# Mutating a minibinder against an ArsR/SmtB family transcription factor

The target is a metalloregulator ArsR/SmtB family transcription factor.

Target sequence: MEVFAALSDPTRRALVSRLAYGPATAGQLADLAAMSRPAVSQHLRILREARAIRGVREGKFIWYELEGTALVEAEHWLRELTERWAVAPTRRVPHPRHKESV

Starting binder sequence: SSLAEIIERILKYFAALLKRFIRRGEVSPREAASFLREFERQLRSASDYRELYEILLSIRDFLEEDFGEEAEEDPEIRAFEEYLGEKAREESQ

Predicted structure:
Amino acid sequence: MEVFAALSDPTRRALVSRLAYGPATAGQLADLAAMSRPAVSQHLRILREARAIRGVREGKFIWYELEGTALVEAEHWLRELTERWAVAPTRRVPHPRHKESV
Amino acid sequence: SSLAEIIERILKYFAALLKRFIRRGEVSPREAASFLREFERQLRSASDYRELYEILLSIRDFLEEDFGEEAEEDPEIRAFEEYLGEKAREESQ
Repeated sequence: MEVFAALSDPTRRALVSRLAYGPATAGQLADLAAMSRPAVSQHLRILREARAIRGVREGKFIWYELEGTALVEAEHWLRELTERWAVAPTRRVPHPRHKESV
Repeated sequence: SSLAEIIERILKYFAALLKRFIRRGEVSPREAASFLREFERQLRSASDYRELYEILLSIRDFLEEDFGEEAEEDPEIRAFEEYLGEKAREESQ
């Protein structure tokens, strides 16, 4: 899933966390992250391509907001993983080696 | 190297573009220098044409958002986009 690569960066996780509280402009997000406007734009593009956020033009600003597709998919995958692990056997099962049949 | 050569041409164009914005009062010389340094850092981080193409698009997005329609319709930026898009597709074959 592209979203895991997108969220591997702590700055991008902070941007996504901020957007969980409501939309923001790129200027507001740049201020939050203490980085230049072009630097935050690179992060926003990565998040948009991963379908974690979307931009909506309203007036003279683009408002960025969370987009649920990729985040929900990642959450579902993580939930299935942890549920499977919670009931998994702990016994180590050796990989079958070459055998001869009689 | 072909990648390094195209990066230099892109940076040269962005420097000229930012100079035009300075003359029009849309950006300060200090801000323009800061933007150009960031563009260079991003562009030089690319290891192949696909990465360079994506970085160019992110810079275009910034320019369109902050400087508007003139940046969006810039024919030189579009030419770089077309060239890099083609190279990235060839690279993936």

All structures here are computer models, and all effects on binding are predicted from them rather than measured.

## F62->W

Problem: What does F62->W, in the binder's third helix, do?

Solution: Predicted affinity falls sharply. F62 rests against target R37 and P38, whereas the variant cannot be placed reliably. The larger ring may not fit.

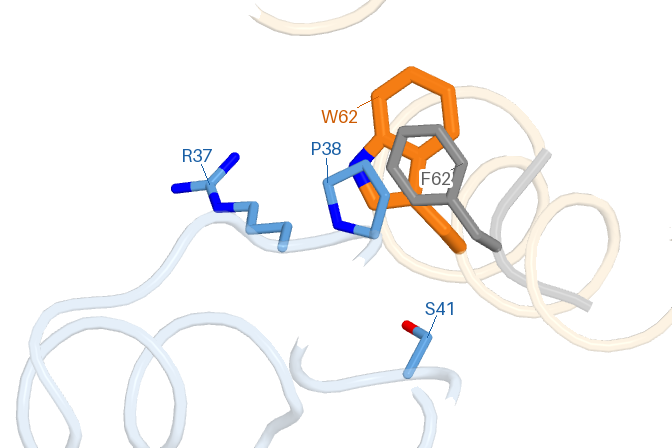
F62->W near target R37, P38 and S41, with the old side chain gray, the new one orange and target residues blue. Here and below, any dashes link polar atoms that lie close in one sampled model; only those that persist from model to model count as bonds in the text.

## L57->W

Problem: How does the starting design respond to L57->W in helix 3?

Solution: The mutation is predicted to be strongly deleterious. L57 lies against target R45. With tryptophan, no dependable binding pose emerges, perhaps because its bulk crowds the arginine.

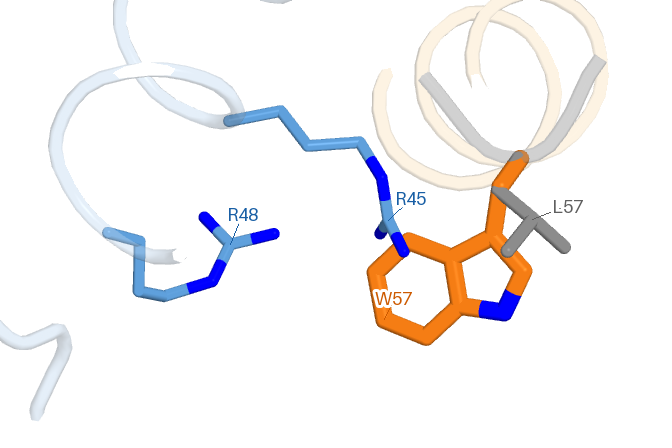
L57->W overlaid on the earlier pose, beside target R45 and R48.

## E65->V

Problem: What follows from E65->V, also in helix 3?

Solution: Predicted affinity falls steeply. E65 forms a salt bridge with target R37, touches target I62 and hydrogen-bonds to target Y64. Valine can make neither polar interaction, which may explain the variant's uncertain placement.

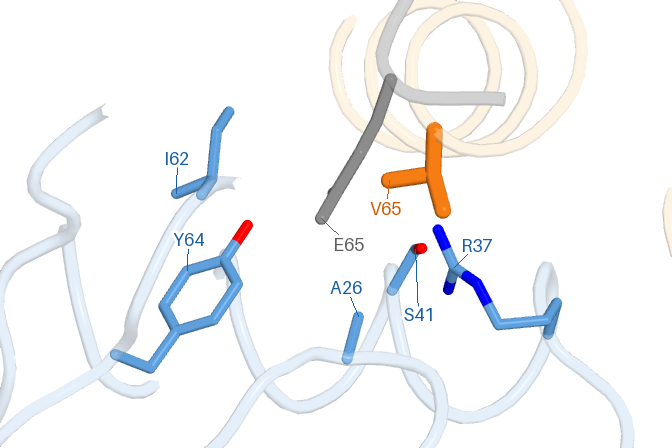
E65->V overlaid on the earlier pose, near target R37, I62 and Y64.

## Q42->P, I55->L and F62->M

Problem: How does Q42->P in helix 2 fare alongside I55->L and F62->M in helix 3?

Solution: The combination is predicted to be highly deleterious, and yields no trustworthy pose. Originally, binder Q42 hydrogen-bonds to the backbone of target P38, I55 grazes target Q42, and F62 meets target R37 and P38. Proline could distort the helix, but the individual effects cannot be separated.

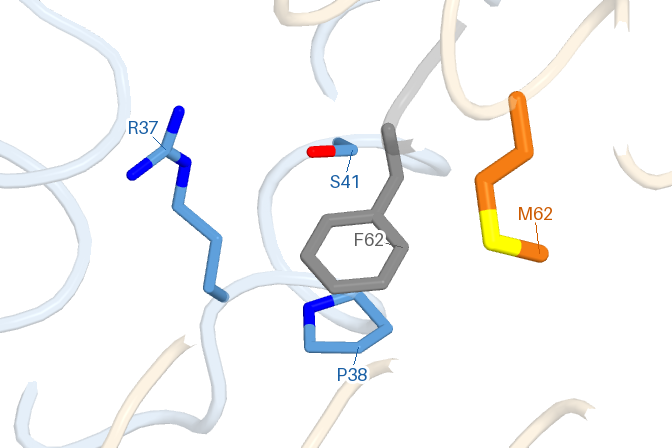
F62->M near target R37, P38 and S41.

## E38->Y

Problem: What happens with E38->Y in helix 2?

Solution: Predicted affinity falls. Tyrosine keeps glutamate's contacts with target P38 and A39 and adds a hydrogen bond to target Q42. However, binder Q42 trades its bond to the target P38 backbone for one to target Q42, and E65 loses its salt bridge to target R37. These losses may outweigh the gains.

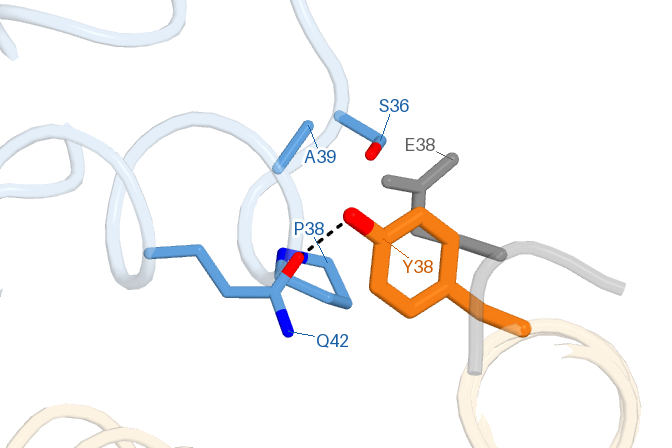
E38->Y with target S36, P38, A39 and Q42.

## D66->E

Problem: Does lengthening an acidic side chain in helix 3 through D66->E matter?

Solution: It is predicted to be deleterious, so the starting design remains the best so far. Either acid pairs with target R37, but the variant lacks the bridge from binder E65 to that arginine. The longer side chain may compete with its neighbor.

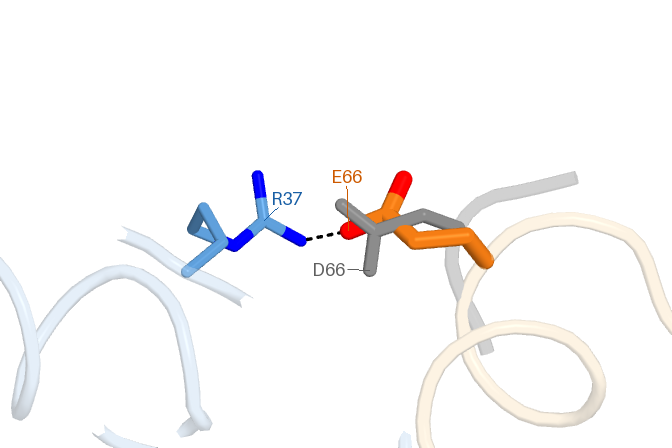
D66->E beside target R37.

## E54->Q

Problem: What comes of removing a charge from helix 3 with E54->Q?

Solution: Predicted affinity rises, making this the best design so far. E54 forms a salt bridge with target R45 but also sits near the negative target E49. Neutral glutamine only brushes R45, so relief from repulsion seems worth more than the lost bridge.

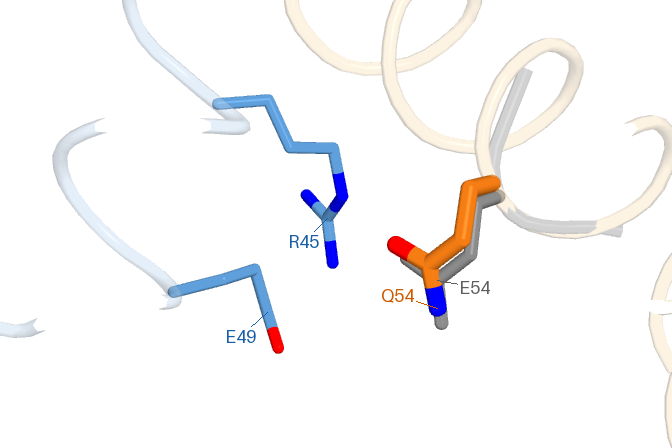
E54->Q with target R45 and E49.

## D66->E with Q54 in place

Problem: How does D66->E behave now that the binder carries Q54?

Solution: Here predicted affinity falls a long way, and D66 stays. Again E66 pairs with target R37 while binder E65 loses its bridge, suggesting that the shorter aspartate lets both acids share the arginine.

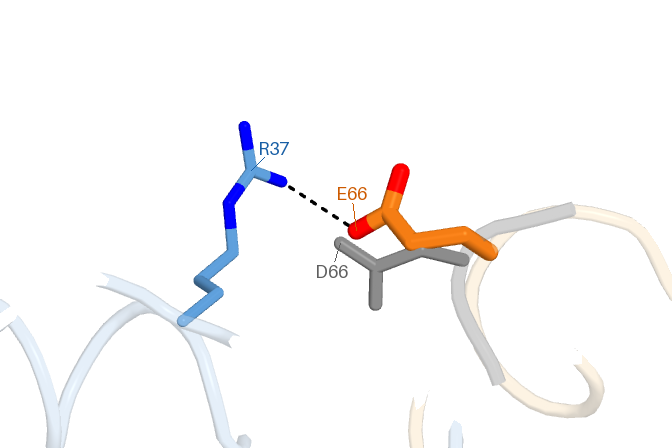
D66->E next to target R37.

## F39->Y

Problem: What is the effect of adding a hydroxyl through F39->Y in helix 2?

Solution: A strongly deleterious effect is predicted. F39 presses against target P38, while the variant has no reliable pose. The hydroxyl may be hard to accommodate at this nonpolar contact.

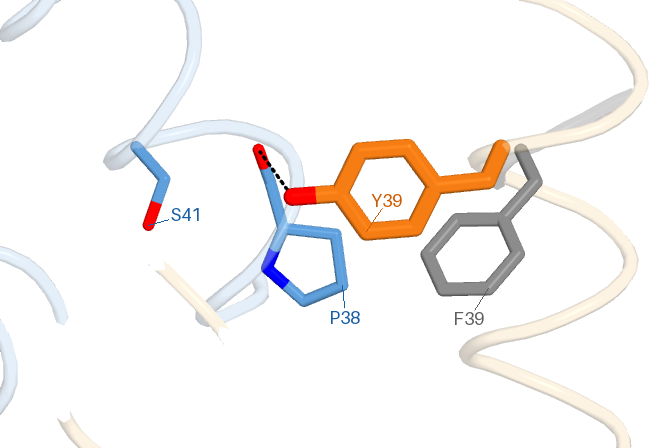
F39->Y near target P38 and S41.

## F35->R

Problem: How does F35->R, a turn earlier in helix 2, fare?

Solution: Predicted affinity falls greatly. F35 also contacts target P38, and with arginine the binder's placement becomes uncertain. A positive charge plausibly suits neither that proline nor the adjacent target R37.

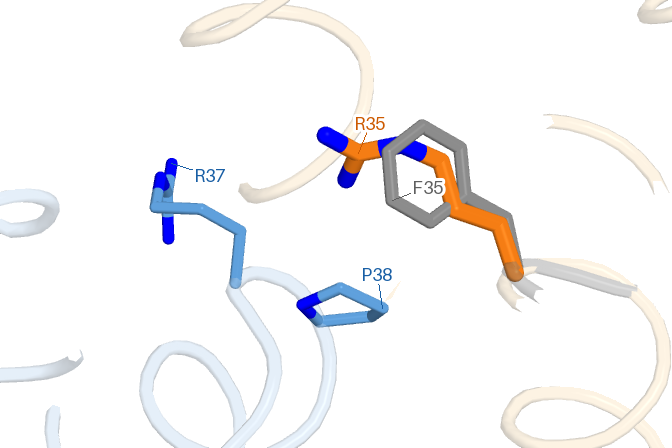
F35->R overlaid on the earlier pose, near target R37 and P38.

## F80->L

Problem: What does F80->L in helix 4 change?

Solution: It is predicted to be beneficial, and joins Q54 in the best design so far. Neither side chain makes sustained contact with the target. An unfavorable approach of binder R60 to target R45 disappears, so a shift in helix packing is possible, but direct contacts do not explain the gain.

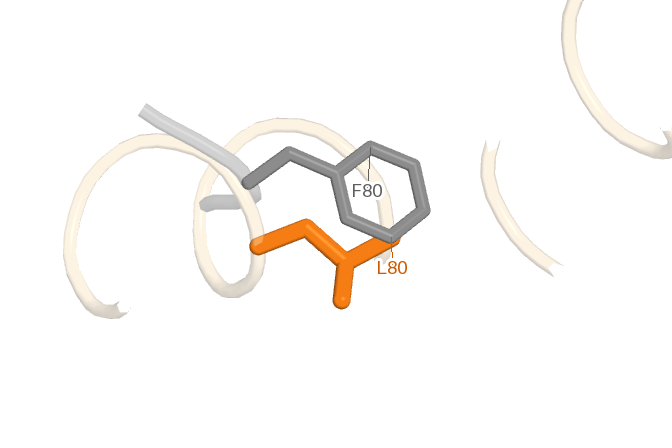
F80->L, with no target residue close enough to be drawn.

## K19->R, Q42->M and S58->G

Problem: What results from combining K19->R, Q42->M and S58->G, in helices 1, 2 and 3 respectively?

Solution: Predicted affinity rises, and all three mutations are carried forward. Binder position 19 has no lasting target contact before or after. M42 exchanges glutamine's hydrogen bond to the target P38 backbone, and its contact with target Q42, for packing against target P38 and A39. S58 leans on target Q42 and R45, whereas glycine merely skims that helix.

Elsewhere, binder E38 gains a hydrogen bond to target S36, Q54 gains one to target E49, and F35 leaves target P38. A nonpolar methionine and less bulk at 58 may let the helices settle together better, though no single mutation can be credited.

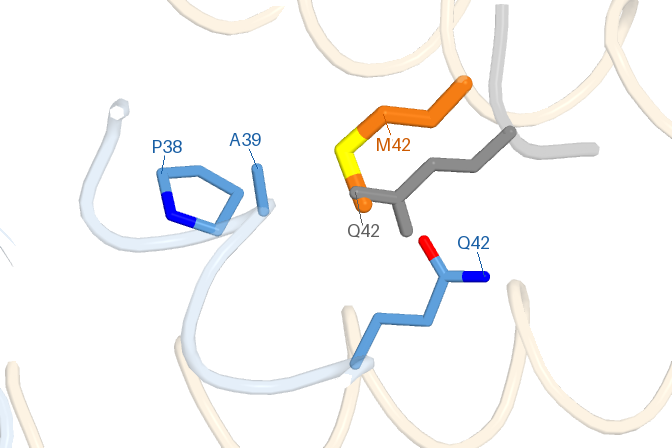
Binder Q42->M with target P38, A39 and Q42.

## E65->P

Problem: How does the best design so far respond to E65->P in helix 3?

Solution: The mutation is predicted to be severely deleterious. No convincing pose replaces the one in which E65 engages target R37, I62 and Y64. Proline may bend the helix, but valine also fares badly here, pointing to loss of the carboxylate as a shared cause.

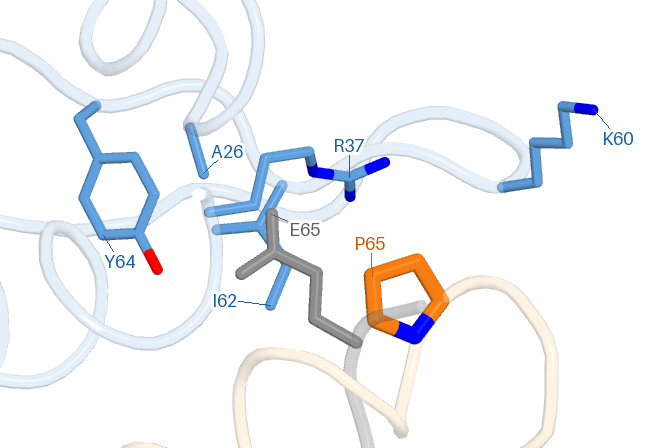
E65->P near target R37, I62 and Y64.

## M42->Q, Q54->E and G58->A

Problem: What if M42->Q and Q54->E restore the original residues while G58->A adds a methyl group?

Solution: Predicted affinity falls substantially. Binder Q42 regains its bond to the target P38 backbone, E54 bridges to target R45 in place of the hydrogen bond to target E49, and the A58 backbone bonds to target S41. Meanwhile, binder E38 loses target S36. The returning charge at 54 probably contributes, given the earlier result for E54->Q alone.

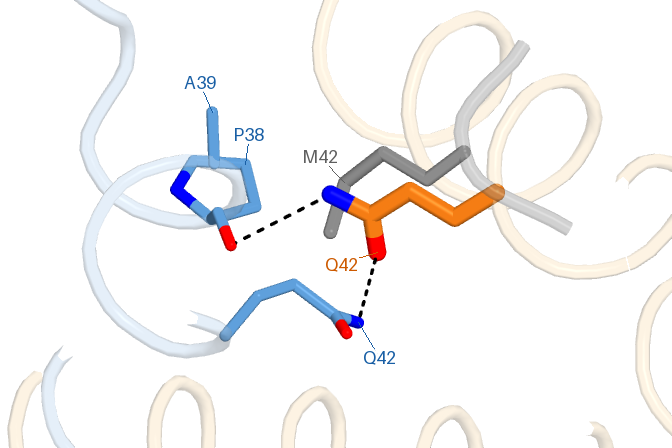
Binder M42->Q with target P38, A39 and Q42.

## E38->A, L57->Y and E65->K

Problem: What do E38->A in helix 2 and L57->Y and E65->K in helix 3 do together?

Solution: They are predicted to be very deleterious. A38 cannot keep the hydrogen bond to target S36. Y57 still lies against target R45, but binder D61 loses its bridge to that arginine, and Q54 its bond to target E49. K65 gives up target R37 and Y64 and, despite a backbone bond to target R57, brings positive charge near target R48. Charge reversal is a plausible cause, although it is not isolated.

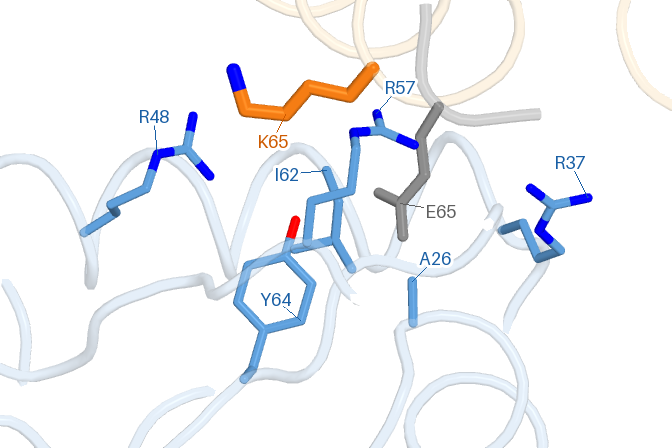
E65->K among target R37, R48, R57, I62 and Y64.

## G58->T

Problem: What does a branched side chain in helix 3, through G58->T, bring?

Solution: Predicted affinity falls sharply, so glycine stays. Threonine sits against target S41 and Q42, which glycine hardly reaches, and binder E64 gains a salt bridge to target R57. Yet E38 no longer packs against target S36, M42 loses target A39, and Q54 loses target E49. The added bulk seems to shift the binder.

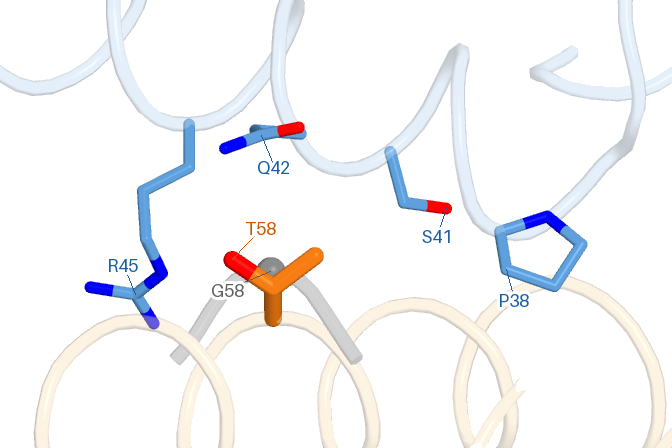
G58->T with target P38, S41, Q42 and R45.

## K19->R, Q42->M, E54->Q, S58->G and F80->L together

The best design overall carries these five mutations, and its predicted affinity is far above that of the starting design.

Final binder sequence: SSLAEIIERILKYFAALLRRFIRRGEVSPREAASFLREFERMLRSASDYRELYQILLGIRDFLEEDFGEEAEEDPEIRALEEYLGEKAREESQ

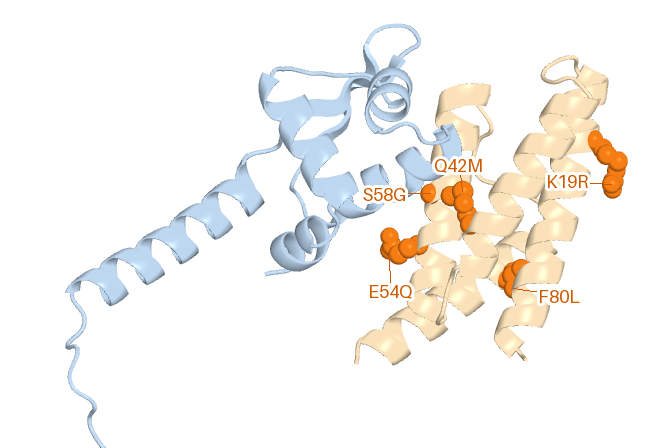
The final complex, with the target pale blue, the binder pale orange and side chains that differ from the start as orange spheres.

## What this target wants from a binder

The predictions favor nonpolar side chains around target P38, supplied by binder F39, M42 and F62. They also favor acids facing the target's arginines: D61 for target R45 and R48, and E65 with the shorter D66 for target R37. Leucine suits binder position 57 beside target R45, and E38 offers a hydrogen bond to target S36.

Near target E49, neutral glutamine is preferred at binder position 54, even at the cost of a salt bridge. Glycine is favored over threonine at 58, although the gain with G58, M42 and R19 is seen only as a group. Away from the interface, leucine is preferred to phenylalanine at 80.

The predictions argue against tryptophan at binder positions 57 and 62, tyrosine at 38 and 39, arginine at 35, and mutations that separate binder E65 from target R37.